The target is an Rrf2 family transcriptional regulator from the Bacteroidota/Chlorobiota group.

Target sequence: MIKLSKKIEYGILALQYIAIHSDKIISAKEISEQMGIPYEFLSKTLQQLMKKGLIQSQQGIKGGYVLSKKPSDLTVKDIIIALEGKASFLDCFVSSKGLVCDRSPNCTIKNPMERLQSKVMQVFGTTTIEEIAAN

Starting minibinder sequence: SREARIRRDRREFNRVFREVARMAQDSILAQRILRVVAEEGREQPDDLAAHIAYLRLLREHLEEFAREARALHQ

Here is the predicted structure of the unmutated complex.
């Protein structure tokens, strides 16, 4: 139910590193060496983040990256959606009435686990790369 | 009785929570998740069994990540 894959964890670390060094273009090699991420795994993860618009490569330089958004505008939820799609962490049942249901007959949160997961997804949607980079 | 069940579940909740909190000291995400779980445990005492189950899943995730980190450094 709640599970961050290795890809998501390394994606967060990579974006954190790029955010900390936002005054320059960051190569995949530098991230791999500094964060201890296997290069081939990192390269694939960065390519996926670029395809989804969270980072961009600079002109003519393979492996050189900058953020497409300010670190304060990039959330953990954005990263999860980009790398795993909505289903891997958004598997909780959510409808227009899933969190709060005041209509009959069976219009309530289906179980306490779904209510917890919904609140945890709110945490992911409000936790920014800027906050992670700062501490 | 309902009260006895809640007291029993509260003790188990606190035990598992401390264990997970110790494992989460270096993870801002896990710390924020634990804050949510703690708040729900205070506000919804009838649901403590579900909250305990959630904590155990989080513990499993943290243990799995630690194992994978060790494997990468070997």
């Amino acid at each position: 139910m709640i599970k961050l894959s290795k890809k998501i964890e390394y994606g967060i670390l990579a974006l954190q590193y790029i955010a900390i060094h936002s005054d320059k273009i960051i190569s995949a090699k530098e991230i791999s060496e500094q964060m201890g991420i296997p290069y081939e795994f990192l390269s694939k993860t960065l390519q996926q983040l670029m395809k989804k618009g969270l980072i961009q490569s600079q002109q003519g330089i393979k492996g050189g990256y900058v953020l497409s958004k300010k670190p304060s505008d990039l959330t953990v939820k954005d990263i999860i959606i980009a790398l795993e799609g909505k289903a891997s962490f958004l598997d909780c049942f959510v409808s227009s009435k899933g969190l709060v249901c005041d209509r009959s007959p069976n219009c309530t949160i289906k179980n306490p686990m779904e209510r917890l997961q919904s609140k945890v997804m709110q945490v992911f949607g409000t936790t920014t790369i800027e906050e992670i980079a700062a501490n | 009785s309902r009260e006895a069940r809640i007291r029993r579940d509260r003790r188990e909740f606190n035990r598992v929570f401390r264990e997970v909190a110790r494992m989460a000291q270096d993870s801002i995400l896990a710390q924020r998740i634990l804050r949510v779980v703690a708040e729900e445990g205070r506000e919804q005492p009838d649901d403590l069994a579900a909250h305990i189950a959630y904590l155990r899943l989080l513990r499993e995730h943290l243990e799995e990540f630690a194992r994978e980190a060790r494997a990468l450094h070997q």

Nothing here was measured in a lab: every structure and every outcome is a computer prediction.

Trial 1. The binder's Asp47, in the loop between helices 2 and 3, touches the target's Pro112 and forms a salt bridge with its Arg115. What happens on mutating Asp47 to Val?

Result: The calculation has no clear preference, so the starting design remains the current lead. Valine keeps the Pro112 contact but loses the salt bridge, which therefore seems dispensable.

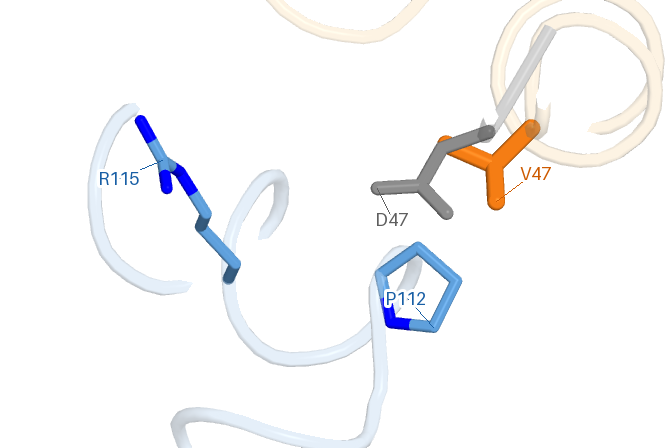
Asp47 to Val beside Pro112 and Arg115, with the old side chain gray, the new one orange and target residues blue. These views use one predicted model apiece and draw its polar contacts as dashes; the text counts only contacts that most of the models share.

Trial 2. Tyr54, on binder helix 3, lies against the target's Ile2, Met113, Leu116 and Val120 and hydrogen-bonds to Gln117. How does Tyr54 to Lys fare?

Result: The mutation is strongly disfavored by the calculation and is dropped. The binder can no longer be placed reliably, probably because a charge is costly to bury in this largely hydrophobic patch.

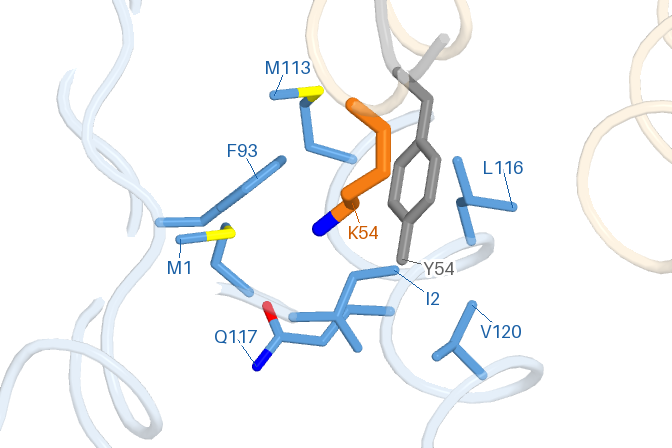
Tyr54 to Lys, with target residues including Met113, Leu116 and Val120.

Trial 3. On binder helix 2, Val36 touches the target's Lys119, while Glu40 contacts Leu116 and forms salt bridges with Arg115 and Lys119. What follows from combining Val36 to Ala, Glu40 to Ala and Tyr54 to Met?

Result: The combination is computed to be neutral and is not kept. The binder shifts, with Ala36 meeting the target's Val120, Ala40 its Lys119, and Met54 its Met113 and Leu116. New hydrogen bonds to the target's Glu9 may offset the lost salt bridges.

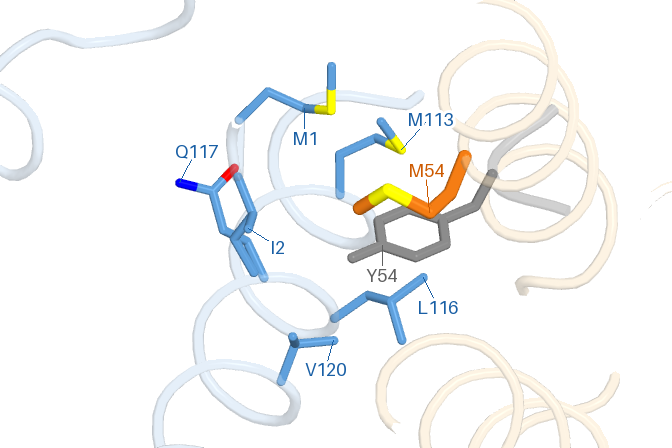
Tyr54 to Met, with target residues including Met113, Leu116 and Gln117.

Trial 4. The binder's Tyr54 offers the target both a nonpolar ring and a hydrogen bond to Gln117. What does Tyr54 to Ile do?

Result: Predicted binding is about the same, and the current lead stays. Isoleucine touches the target's Leu90, Met113 and Leu116, suggesting that hydrophobic contact matters more here than the hydrogen bond.

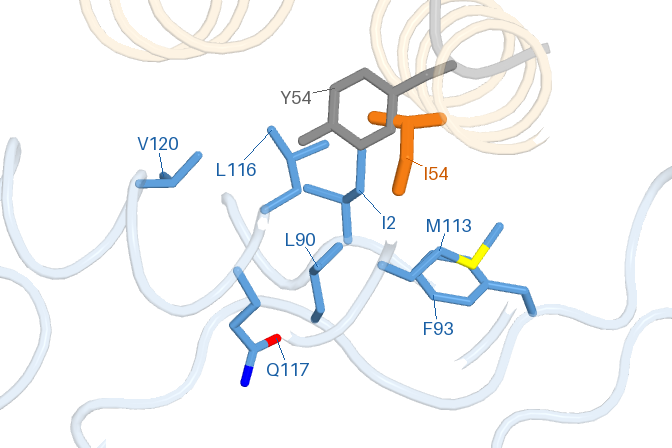
Tyr54 to Ile, with target residues including Leu90, Met113 and Leu116.

Trial 5. Gln44, in the binder loop after helix 2, rests against the target's Arg115. What is the effect of Gln44 to Glu?

Result: The calculation is indifferent, and the mutation is set aside. Despite their opposite charges, the glutamate only grazes Arg115.

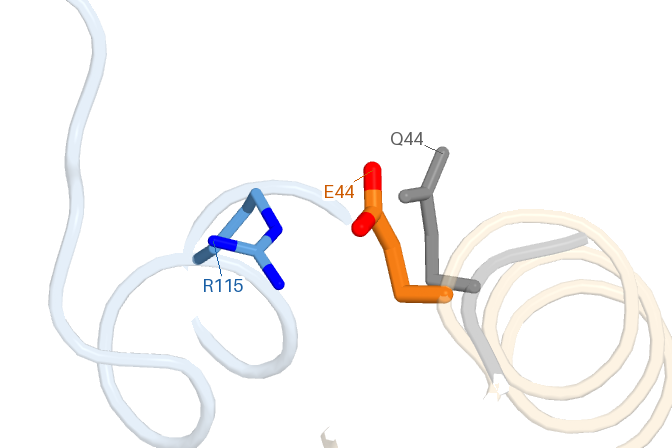
Gln44 to Glu beside the target's Arg115.

Trial 6. Ile33, on binder helix 2, contacts the target's Val120 and Phe124. How does Ile33 to Thr compare?

Result: It is favored by the calculation and becomes the current lead. Threonine keeps only Val120, but the binder's Ser27 and the backbone of its Ile28 now hydrogen-bond to the target's Glu9. The smaller side chain may let the helix settle differently, though similar Glu9 bonds arose in trial 3 without a net gain.

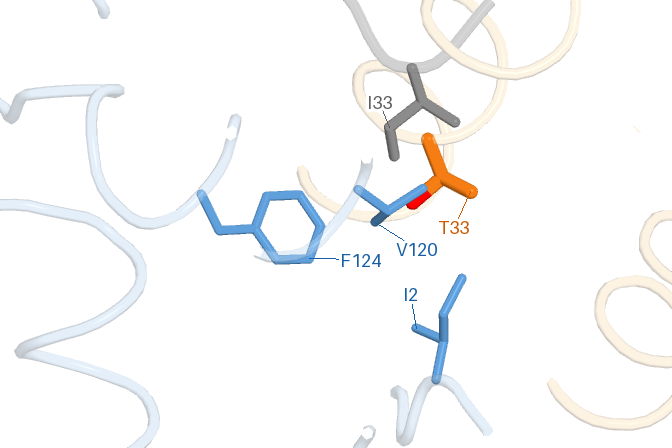
Ile33 to Thr, with the target's Ile2, Val120 and Phe124.

Trial 7. Phe65, on binder helix 3, now lies along the target's Leu4, Ser5, Lys6 and Glu9. What comes of Phe65 to Tyr?

Result: This design is expected to be a stronger binder and takes over as the current lead. The ring keeps those contacts and adds a hydrogen bond to Lys6, the likely source of the gain at this partly polar site.

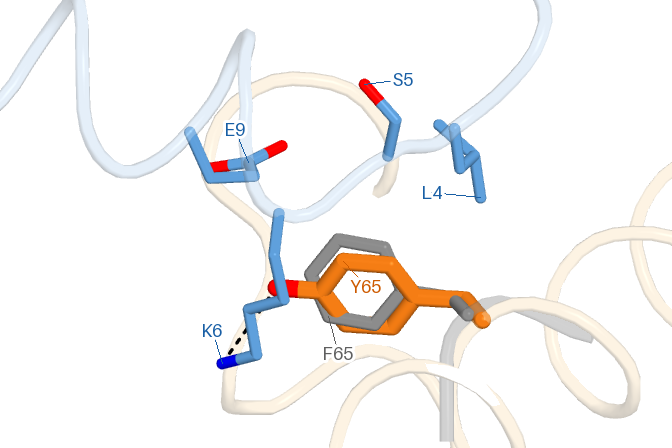
Phe65 to Tyr, with the target's Leu4, Ser5, Lys6 and Glu9.

Trial 8. In the current lead, Glu40 touches the target's Leu116 and forms a salt bridge with Lys119. How does Glu40 to Gln turn out?

Result: It is computed to make little difference and is not adopted. Glutamine still touches both residues, so the charge appears optional.

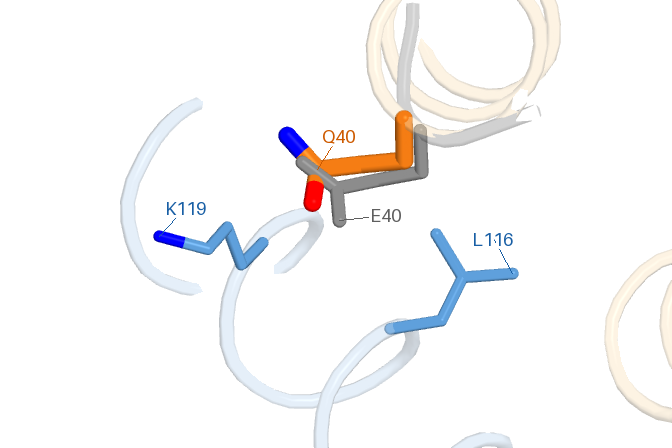
Glu40 to Gln beside the target's Leu116 and Lys119.

Trial 9. Glu39, on binder helix 2, has no lasting target contact. On helix 3, Ala53 grazes the target's Met113, and His61 touches Met1 and Leu4. What about Glu39 to Arg, Ala53 to Gly and His61 to Gln together?

Result: The set is neither favored nor disfavored by the calculation, so the current lead stands. Arg39 and Gly53 hardly reach the target. Gln61 hydrogen-bonds to the backbone of the target's Leu4, perhaps balancing the salt bridge that the binder's Glu40 loses.

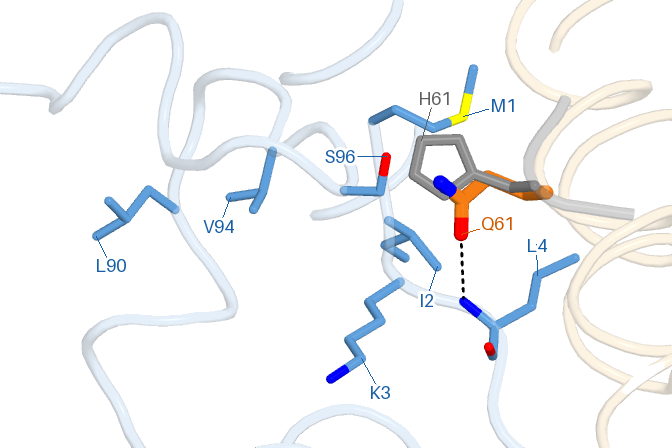
His61 to Gln, with target residues including Met1 and Leu4.

Trial 10. The binder's loop residue Asp47 still contacts the target's Pro112 and pairs with Arg115. What happens with Asp47 to Pro?

Result: A much weaker binder is expected, and the mutation is rejected. Proline only brushes the target's Thr108 and Pro112, and the binder shifts, losing the Glu9 hydrogen bonds from Ser27 and Ile28. Since valine was tolerated, proline's constrained backbone is a likelier cause than the missing charge.

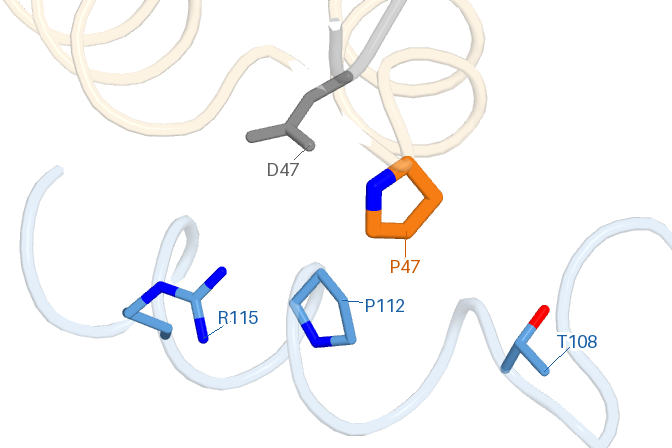
Asp47 to Pro, with the target's Thr108, Pro112 and Arg115.

Trial 11. Arg32, on binder helix 2, forms a salt bridge with the target's Glu131. Tyr54 contacts the target's Met1, Met113, Leu116 and Gln117, and His61 its Met1 and Leu4. How do Arg32 to Leu, Tyr54 to Phe and His61 to Gln fare together?

Result: The trio is computed to be favorable and is carried forward as the current lead. Leu32 lies against the target's Val123, Phe124 and Thr127, Phe54 retains Met1 and Leu116, and Gln61 hydrogen-bonds to the Leu4 backbone. Added nonpolar contact plausibly helps, but no single mutation can be credited.

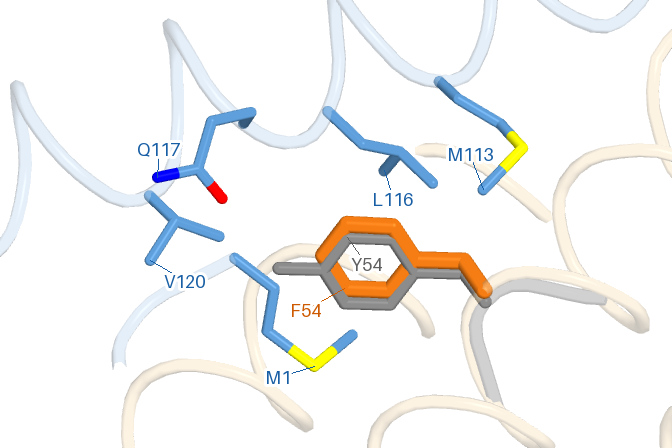
Tyr54 to Phe, with target residues including Met1, Leu116 and Gln117.

Trial 12. The binder's Tyr65 spans the target's Leu4, Ser5, Lys6 and Glu9, hydrogen-bonding to Lys6. What does Tyr65 to Arg do?

Result: The calculation disfavors it, so tyrosine stays. Arginine touches Glu9 and Lys6 but loses Leu4 and Ser5, and its positive charge is probably repelled by Lys6.

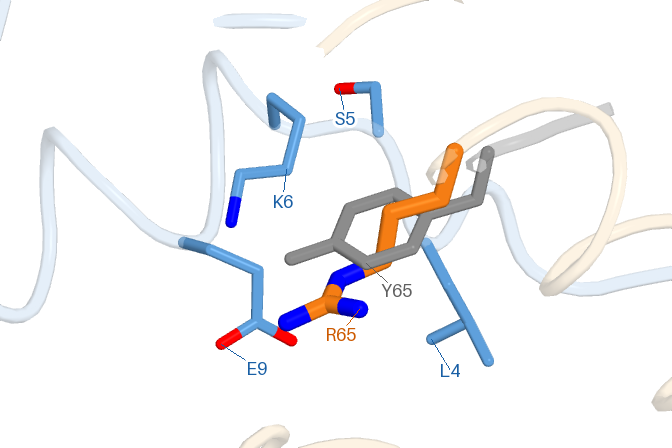
Tyr65 to Arg, with the target's Leu4, Ser5, Lys6 and Glu9.

Trial 13. Starting again from the binder's Tyr65, with the same contacts and hydrogen bond, how does Tyr65 to Val compare?

Result: Expected binding hardly changes, and the current lead is retained. Valine touches only the target's Leu4 and Lys6. The contacts do not explain why so little is lost, which cautions against treating the tyrosine's hydrogen bond as essential.

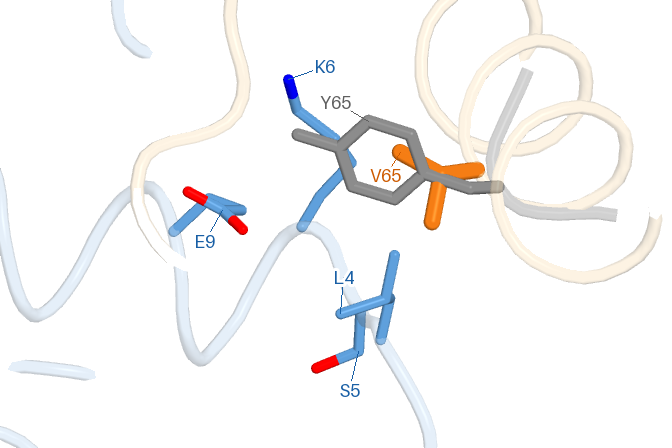
Tyr65 to Val, with the target's Leu4, Ser5, Lys6 and Glu9.

Trial 14. The binder's Glu40 now pairs with the target's Arg115 and Lys119 and touches Leu116. What follows from Glu40 to Phe?

Result: The computed effect is negligible, and glutamate is kept. The ring lies against the same residues, perhaps replacing the salt bridges with contact along the nonpolar stems of Arg115 and Lys119.

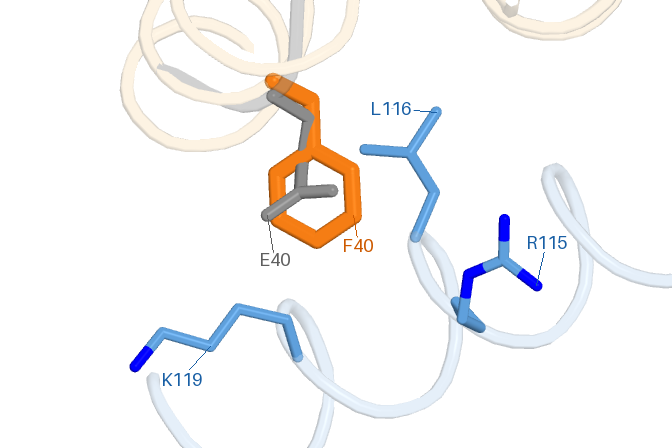
Glu40 to Phe, with the target's Arg115, Leu116 and Lys119.

Trial 15. The binder's Val36 contacts the target's Lys119, Val120 and Val123, Asp47 meets Pro112 and Arg115, and His51, on helix 3, touches Leu116. What comes of Val36 to Ile, Asp47 to Leu and His51 to Asn together?

Result: This set is computed to be unfavorable and is discarded. Ile36 keeps valine's partners, Leu47 loses the salt bridge, and Asn51 scarcely reaches Leu116. The binder's Leu32 also loses the target's Val123 and Thr127, possibly through crowding by Ile36, though the three effects cannot be separated.

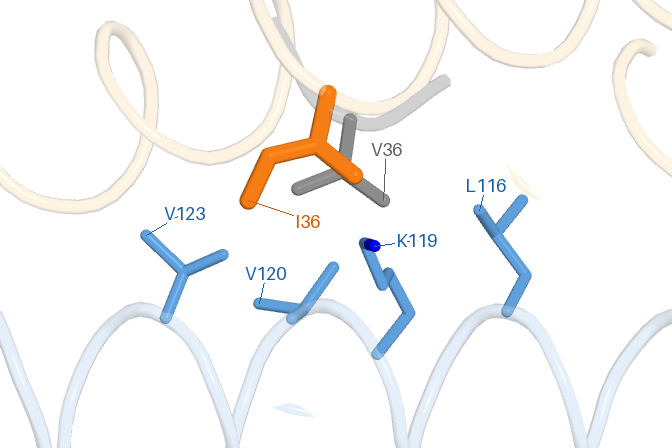
Val36 to Ile, with the target's Leu116, Lys119, Val120 and Val123.

Trial 16. The binder's Val36 sits against the target's Lys119, Val120 and Val123. How does Val36 to Phe fare?

Result: The design is expected to be a weaker binder, so valine stays. The ring additionally reaches the target's Leu116, but the binder's Leu32, Glu40 and Asp47 lose contact with Val123, Lys119 and Pro112, respectively. Its bulk probably props the surfaces apart.

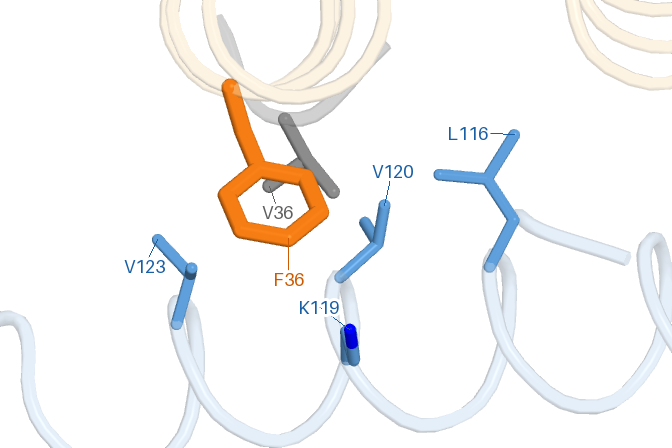
Val36 to Phe, with the target's Leu116, Lys119, Val120 and Val123.

The best design overall comes from trial 11 and carries Arg32 to Leu, Ile33 to Thr, Tyr54 to Phe, His61 to Gln and Phe65 to Tyr. The calculation strongly favors it over the start and models its interface with confidence.

Final sequence: SREARIRRDRREFNRVFREVARMAQDSILAQLTLRVVAEEGREQPDDLAAHIAFLRLLREQLEEYAREARALHQ

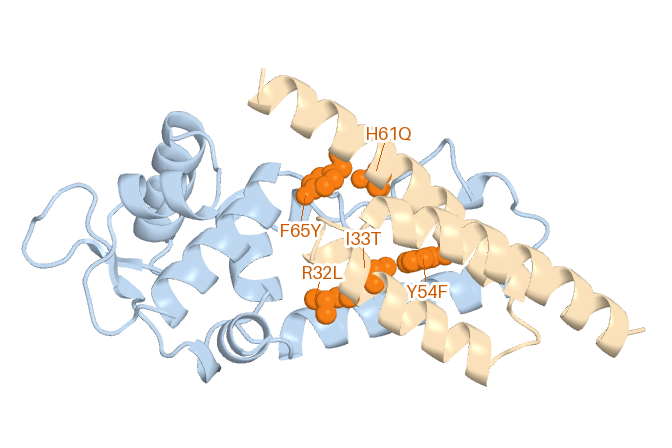
The final complex, with the target pale blue, the binder pale orange and side chains that differ from the start as orange spheres.

Against this target, the predictions favor mostly nonpolar coverage of the helix face running from Leu116 to Phe124. On the binder, that means leucine at 32, compact residues such as Thr33 and Val36, and a hydrophobic side chain at 54. Near the target's N-terminus, they favor Leu29 nestled against Leu4, Ile8 and Ile12, with hydrogen bonds from binder positions 27 to 29 to Glu9, from Gln61 to the Leu4 backbone and from Tyr65 to Lys6, although valine also serves at 65.

The salt bridges from binder positions 40 and 47 appear optional. The predictions argue against positive charge at 54 or 65, proline at 47 and a bulky ring at 36.